# Antibody Fv variants against ribosomal protein S17e

The target was 30S ribosomal protein S17e from Candidatus Parvarchaeota: MGRIRGKEIRNATIEVLKTYKGLFTDDFENNKEALSGIITAQKRTRNKIAGFITKLAKSKSIEAFIIEHSSK

Starting Fv, with heavy (HC) and light (LC) chains each numbered sequentially: VH: QVQLVQSGGEVKKPGASVKVSCKASGYNSTKIPISWVRQAPGQGLEWMGWIFISLGRTNYEQKFQGRVTMTTDTSTGTAYMELRSLTSDDTAVYYCARDYLELRGGDVGYITDVWGQGTTVTVSS VL: DIQLTQSPDSLAVSLGERATINCKSSQSLLLNQNLENSLAWYQQKPGQPPKLLIYWASTRASGVPDRFSGSGSGTDFTLTISSLQAEDVAVYYCQQGYDGVLTFGGGTKVDIK

Structure prediction before any mutation:
Amino acid sequence: MGRIRGKEIRNATIEVLKTYKGLFTDDFENNKEALSGIITAQKRTRNKIAGFITKLAKSKSIEAFIIEHSSK
Amino acid sequence: QVQLVQSGGEVKKPGASVKVSCKASGYNSTKIPISWVRQAPGQGLEWMGWIFISLGRTNYEQKFQGRVTMTTDTSTGTAYMELRSLTSDDTAVYYCARDYLELRGGDVGYITDVWGQGTTVTVSS
Amino acid sequence: DIQLTQSPDSLAVSLGERATINCKSSQSLLLNQNLENSLAWYQQKPGQPPKLLIYWASTRASGVPDRFSGSGSGTDFTLTISSLQAEDVAVYYCQQGYDGVLTFGGGTKVDIK
């Protein structure tokens, strides 16, 4: 039962986006809803991931973000 | 806690379509991704794609693009998989399965833990 | 796409003896942050759907007997049944879901010798 740090939120976001590329939109509530069904994590952690995804989607940066962070 | 119940078996002729249903029940059942996986007689497991029930979003495996359509009825928690232009190669048991992600630190694991009972589709001329 | 190759295709093992099944991935399944591997093992008995045995390469699913264990990292993974029981006659599959594309191994049929 540990806290996820900011680096861990970024890395989890990368993997979620790679796994479910077409699931997310620029609507925070939509993204929150999607994550509530697909990831086992605390609500606070899910909301941080949803917020990050929403920000990337609003700036049309999801694909670029995935490519930029897909190195091993 | 999640249970998946599928529609009954079907016999089809080549060129026809089949639509298999998968009803999800239990906690949070309308907000889950469902994978469709088939198994031809004596063969292994072949993933066809996934659908997210509450949002109707899909991702199809390349082999099935153009022939498969996955849909949902969110009011009943039911996912559907329709496969068109059937050939004898499509004879298989079709399964639905629940997927989810688990966090361990910054790593994300992909887990498929609940399977429907299977729907046998037989395509014969 | 990632390919999973299982070996052997089949094996026969005496009751109470060890069964060993291998799965090799065409790419490393090692995750960057905690050195975890996202690989699962399934058991499928005749006439039944697959049942999850192992996930995260080595974590037993709820209700799975201690005789089942998973090991390995990177590209090479092993499922071990330490003392084969009659109810363990089944086909075993490894599976990965990297990038949301599920890939299954070809299966290993385990029979009693």
């Amino acid at each position: 039962m540990g806290r996820i740090r900011g680096k861990e939120i970024r890395n989890a976001t990368i993997e979620v986006l790679k796994t479910y590329k077409g699931l997310f939109t620029d609507d925070f509530e939509n993204n929150k809803e999607a994550l509530s069904g697909i990831i086992t994590a605390q609500k606070r952690t899910r909301n941080k991931i949803a917020g990050f995804i929403t920000k990337l989607a609003k700036s049309k940066s999801i694909e670029a973000f995935i490519i930029e962070h897909s190195s091993k | 806690q999640v249970q998946l119940v599928q529609s009954g078996g079907e016999v089809k002729k080549p060129g026809a379509s089949v639509k298999v249903s998968c009803k999800a029940s239990g906690y949070n059942s309308t907000k889950i991704p469902i994978s469709w996986v088939r198994q031809a007689p004596g063969q292994g497991l072949e993933w066809m794609g996934w659908i997210f029930i509450s949002l109707g979003r899909t991702n199809y495996e390349q082999k099935f693009q153009g022939r498969v359509t996955m849909t949902t009825d969110t009011s009943t928690g039911t996912a559907y998989m329709e496969l068109r232009s059937l050939t004898s190669d499509d004879t298989a048991v079709y399964y639905c399965a629940r997927d989810y992600l688990e966090l361990r630190g910054g790593d994300v694991g992909y887990i498929t833990d609940v399977w429907g009972q299977g729907t046998t589709v037989t395509v014969s001329s | 796409d990632i390919q999973l190759t299982q070996s052997p295709d089949s094996l026969a093992v005496s009751l109470g003896e060890r069964a060993t099944i291998n799965c090799k991935s065409s790419q490393s399944l090692l995750l960057n942050q905690n050195l975890e591997n996202s690989l699962a093992w399934y058991q499928q008995k005749p006439g039944q759907p697959p049942k999850l045995l192992i996930y995260w390469a080595s974590t037993r699913a709820s209700g799975v007997p201690d005789r089942f264990s998973g090991s390995g990292s990177g590209t090479d993974f092993t499922l071990t049944i330490s003392s084969l029981q009659a109810e363990d006659v089944a086909v075993y599959y490894c599976q990965q879901g990297y990038d949301g594309v599920l890939t299954f191994g070809g299966g290993t049929k385990v029979d009693i010798k």

All structures and binding outcomes here were computed, and none was measured.

1. Changing L to V at HC position 101 and N to G at LC 32 rendered the binder far less potent in prediction than its parent, the starting design. HC L101 had lain against target V16, Y20 and I39 and made backbone hydrogen bonds with I38 and T40, while LC N32 had no stable contact. The variant could not be placed reliably, so damage to the leucine anchor was only an inference.

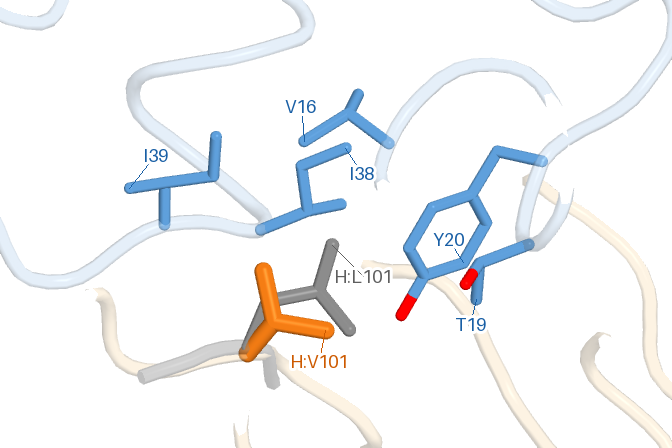
L to V at HC 101 beside target V16, Y20 and I39, with the old side chain gray, the new one orange and target residues blue. These views use one predicted model apiece and draw its polar contacts as dashes; the text follows the consensus of the predictions, so the two can differ.

2. With Y to Q at HC position 100 and G to M at HC 106, the binder was predicted to underperform the parent by far. HC Y100 had rested on target T40, and HC G106 had grazed target E8, N11 and A12. No dependable binding geometry emerged; lost ring packing or crowding at the glycine site may have contributed.

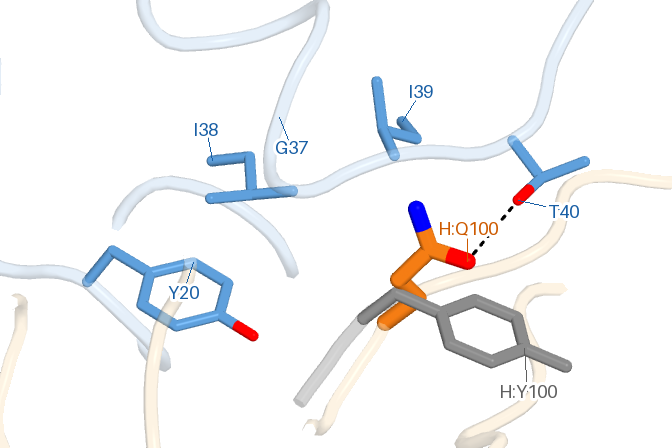
Y to Q at HC 100 beside target I38, I39 and T40.

3. Introducing L to V at HC position 55 and G to D at HC 106 greatly decreased predicted affinity. HC L55 had contacted target L23, but the new complex was too uncertain to read. Valine has less reach, and aspartate may have been repelled by target E8.

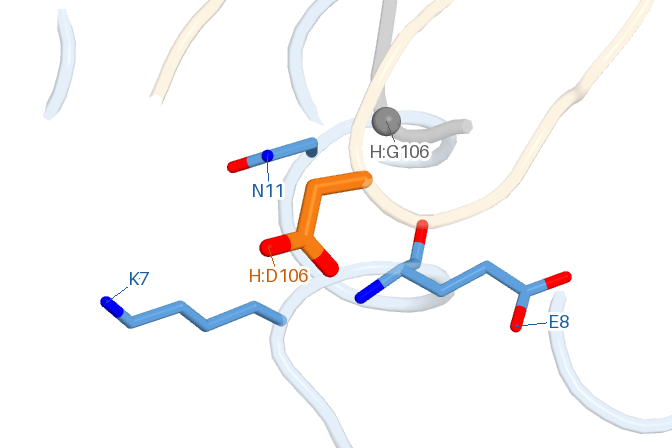
G to D at HC 106 near target K7, E8 and N11.

4. Changing P to L at HC position 33, F to Y at HC 52 and L to D at LC 30 made the modelled binder more potent, and it became the parent. HC Y52 kept the ring's contacts and added hydrogen bonds to the backbone of target E33, A34 and G37, a plausible but unisolated source of the gain. HC L33 still met target Y20 and I38, and LC D30 only brushed target S70. Target E33 exchanged a salt bridge with HC K31 for a hydrogen bond with HC S54.

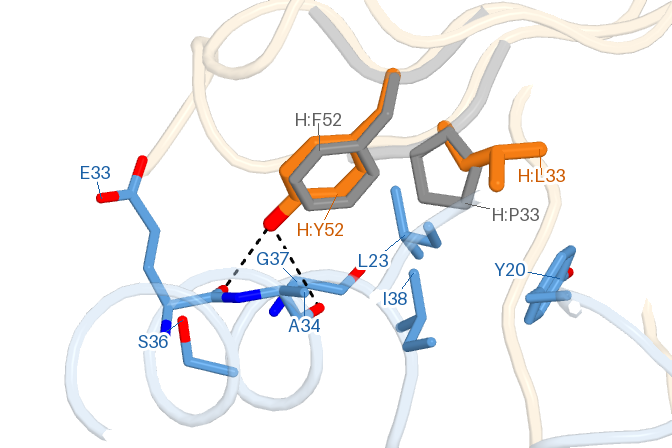
F to Y at HC 52 and P to L at HC 33 with target Y20, E33, A34, G37 and I38.

5. With K to T at HC position 31, W to M at HC 50 and Y to V at HC 52, the binder fell far below the parent in prediction. It shifted on the target, and HC M50 lacked the tryptophan's contact with target Y20. HC V52 reached that residue instead but lost the tyrosine's hydrogen bonds, suggesting that the aromatic pair had helped seat the binder.

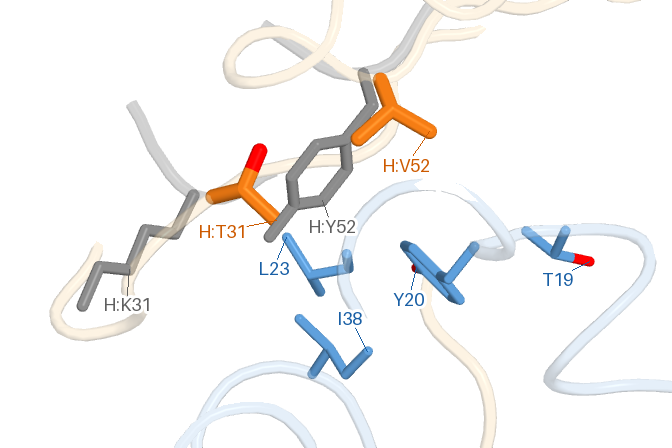
Y to V at HC 52 and K to T at HC 31 near target Y20, L23 and I38, with the parent overlaid on the new pose.

6. Introducing K to Q at HC position 31, I to H at HC 32 and Y to N at HC 100 sharply lowered computed affinity. HC Q31 added a hydrogen bond to target E33, and HC 32 stayed marginal. HC N100 hydrogen-bonded to target T40 but gave up the ring's packing against I38 and T40, which the new polar contacts apparently could not replace.

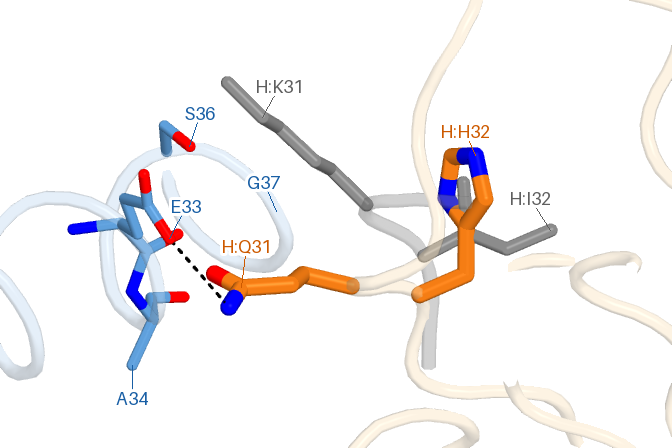
K to Q at HC 31 and I to H at HC 32 near target E33 and G37.

7. Changing S to E at HC position 54, V to N at HC 108 and Y to V at HC 110 left the binder far less potent in prediction. HC E54 replaced a hydrogen bond to target E33 with a nearby like charge, probably repulsive. HC N108 kept target E15 but lost A12, and HC V110 scarcely reached target T19 and Y20.

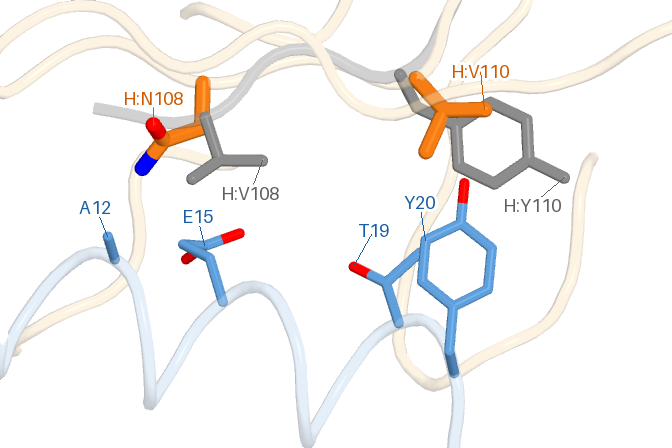
V to N at HC 108 and Y to V at HC 110 with target A12, E15, T19 and Y20.

8. With L to S at LC position 31, N to Y at LC 32 and Q to Y at LC 33, the binder was predicted to outperform the parent and replaced it. None of these positions had held a stable contact in the parent. LC Y32 now lay against target K72 and hydrogen-bonded to its backbone, while LC Y33 met target N11, so the larger rings may have extended the interface. HC G106 and N59 also gained hydrogen bonds to the target backbone at A12 and K21, respectively.

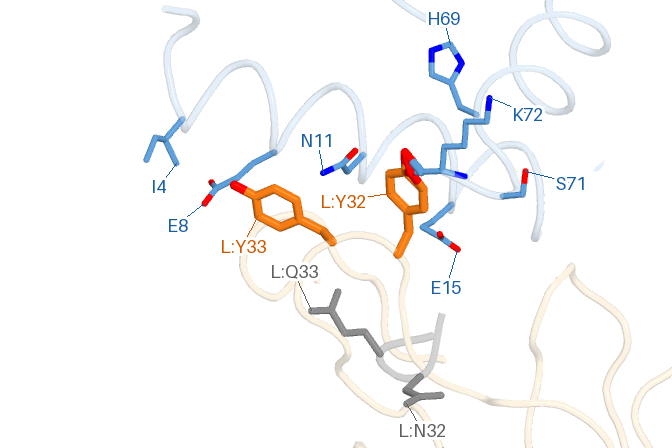
N to Y at LC 32 and Q to Y at LC 33 near target N11 and K72, with the parent overlaid on the new pose.

9. Introducing E to N at HC position 102, L to I at HC 103 and Y to E at LC 32 greatly reduced predicted affinity. Both new HC residues hydrogen-bonded to target T40, but HC I103 lost target A41 and LC E32 lost target K72. These losses, with those of the bonds to target A12 and K21, perhaps outweighed the gains.

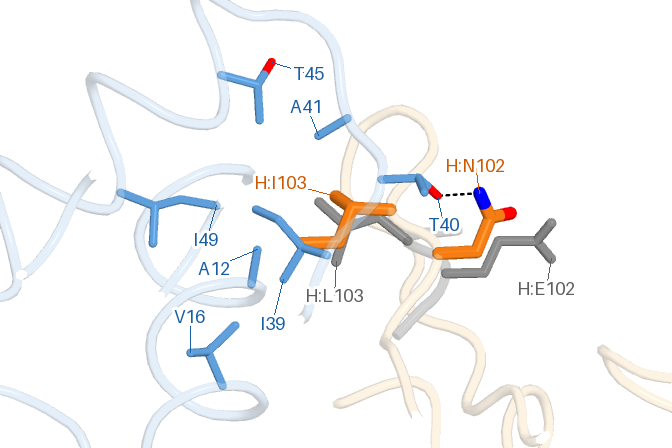
L to I at HC 103 and E to N at HC 102 with target A12, I39, T40 and A41.

10. Changing K to N at HC position 31 and G to P at HC 106 rendered the modelled binder less potent than the parent. HC N31 traded packing against target E33 for a hydrogen bond to S36. HC P106 bonded to target N11 rather than A12, possibly because proline restricts the backbone and lacks an amide hydrogen.

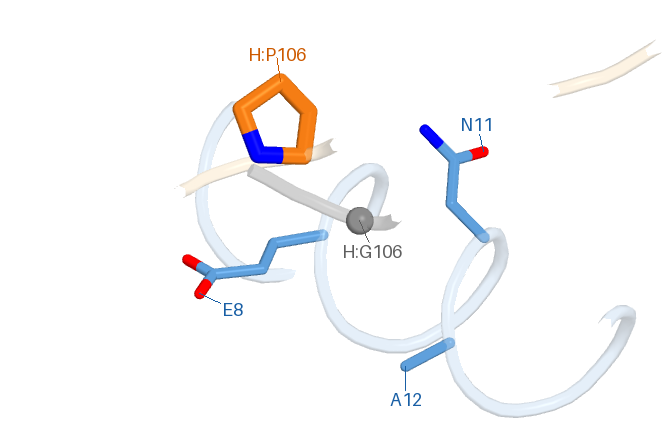
G to P at HC 106 beside target E8, N11 and A12.

11. With R to H at HC position 57 and Y to F at HC 110, the binder underperformed the parent in prediction. Both positions kept their packing, and HC H57 added a hydrogen bond to target N30, so the local contacts did not explain the decline. Elsewhere, some contacts formed while others, with target K21, I39 and K72, disappeared.

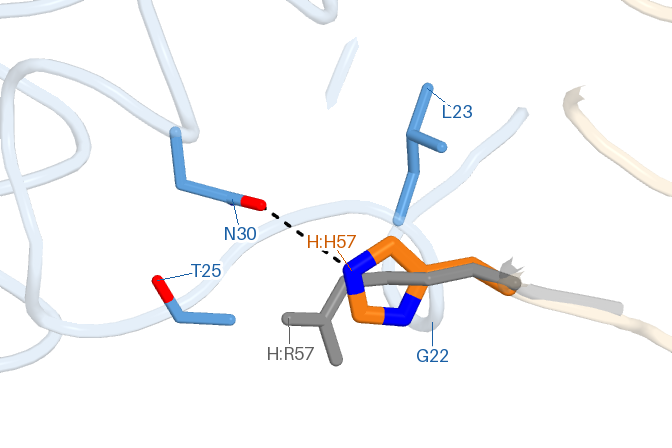
R to H at HC 57 near target L23 and N30.

12. Introducing L to K at HC position 55 and G to R at HC 106 steeply decreased computed affinity. HC K55 lost the leucine's packing against target E33 and A34, and HC R106 lost the backbone bond to target A12. HC Y52 also lost all three hydrogen bonds, hinting that the nearby leucine had supported it.

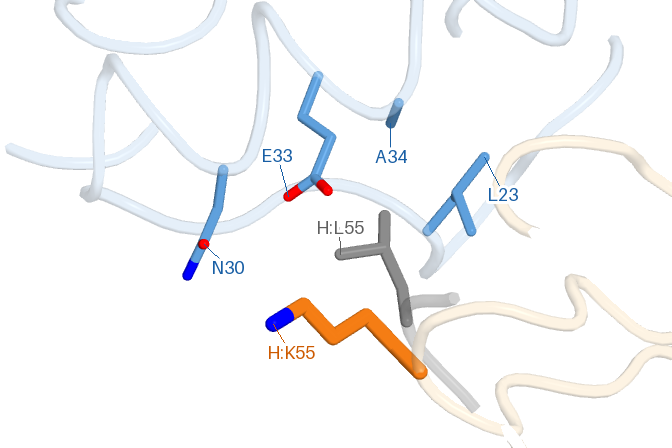
L to K at HC 55 near target N30, E33 and A34.

13. Changing G to N at HC position 105, Y to I at HC 110 and D to R at LC 99 made the binder less potent in prediction. HC 105 remained peripheral, and HC I110 kept target T19 but not Y20. LC R99 bonded to target S70 in place of a salt bridge with K18 and a backbone bond with K21; a positive charge probably suited these lysines less well.

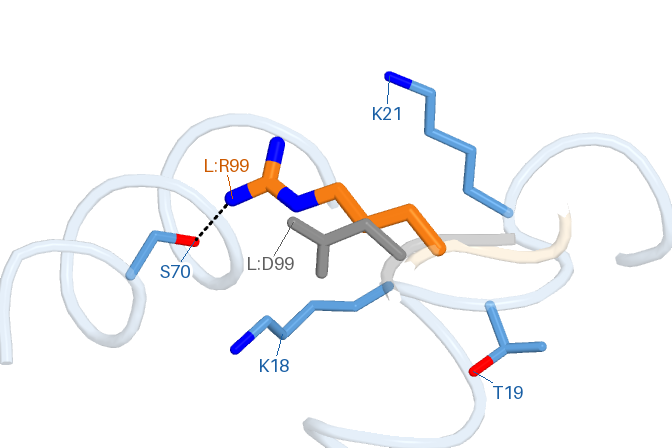
D to R at LC 99 with target K18, K21 and S70.

14. With R to W at HC position 57, D to M at HC 99 and D to Q at LC 99, the binder was predicted to trail the parent badly. HC R57 had contacted target L23, HC D99 had skimmed target Y20 and G37, and LC D99 had paired with target K18. Neutral glutamine cannot form that salt bridge, but without a trustworthy complex the cause stayed unclear.

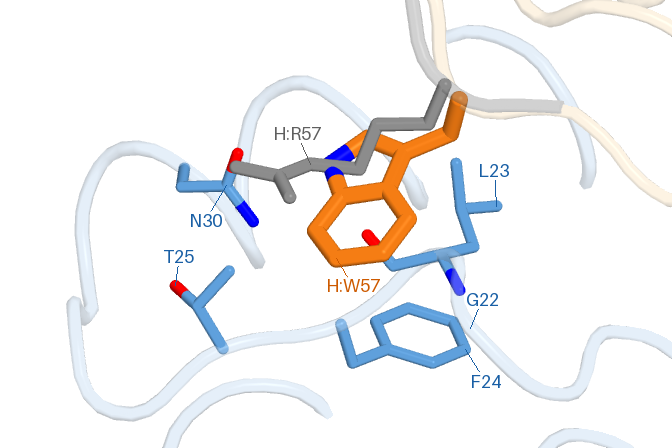
R to W at HC 57 near target L23 and N30, with the variant overlaid on the parent's pose.

15. Introducing L to S at HC position 55, Y to I at HC 100 and G to R at HC 105 greatly lowered predicted affinity. HC S55 lost target E33 and A34, HC I100 met target I38 and I39 instead of I38 and T40, and HC 105 stayed marginal. HC Y52 lost two hydrogen bonds, again suggesting reliance on HC L55.

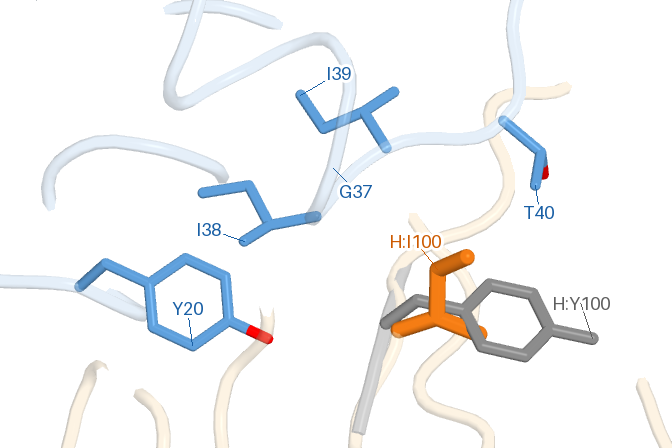
Y to I at HC 100 beside target I38, I39 and T40.

16. Changing L to M at HC position 103 and Y to R at HC 110 rendered the modelled binder more potent, and both edits were kept. HC M103 retained target A12, I39 and A41 and added T45, perhaps through its longer, flexible side chain. HC R110 kept target T19 but left Y20, which gained hydrogen bonds with HC D99 and the HC Y100 backbone. Either edit could have supplied the benefit.

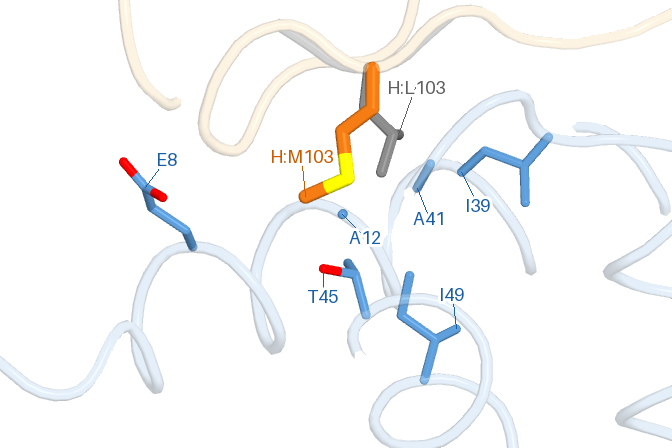
L to M at HC 103 with target A12, I39, A41 and T45.

The best design was variant 16, which also carried the edits of variants 4 and 8 and was predicted to bind far better than the start: VH: QVQLVQSGGEVKKPGASVKVSCKASGYNSTKILISWVRQAPGQGLEWMGWIYISLGRTNYEQKFQGRVTMTTDTSTGTAYMELRSLTSDDTAVYYCARDYLEMRGGDVGRITDVWGQGTTVTVSS VL: DIQLTQSPDSLAVSLGERATINCKSSQSLDSYYNLENSLAWYQQKPGQPPKLLIYWASTRASGVPDRFSGSGSGTDFTLTISSLQAEDVAVYYCQQGYDGVLTFGGGTKVDIK

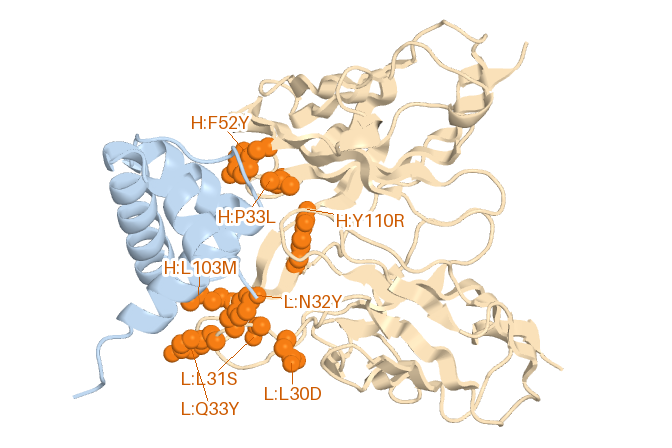
The final complex, with the target pale blue, the binder pale orange and side chains that differ from the start as orange spheres.

The predictions favored a hydrophobic core edged with hydrogen bonds to the target backbone, although no edit was tested alone. HC L33, W50, Y100 and L101 covered the area around target Y20 and I38 to T40, with a flexible methionine at HC 103 reaching target T45. Tyrosine at HC 52 supplied both ring packing and hydrogen bonds, accompanied by a small polar residue at HC 54 and leucine at HC 55. Also favored were tyrosines at LC 32 and 33, of which only the latter kept clear contacts in the final complex, aspartate at LC 99 near the target's lysines, and arginine at HC 110 alongside HC M103.

The predictions disfavored variants that shrank the core side chains, replaced HC G106 or L55, or put like charges near target E33 or K18. Extra hydrogen bonds did not appear to rescue variants that gave up core packing.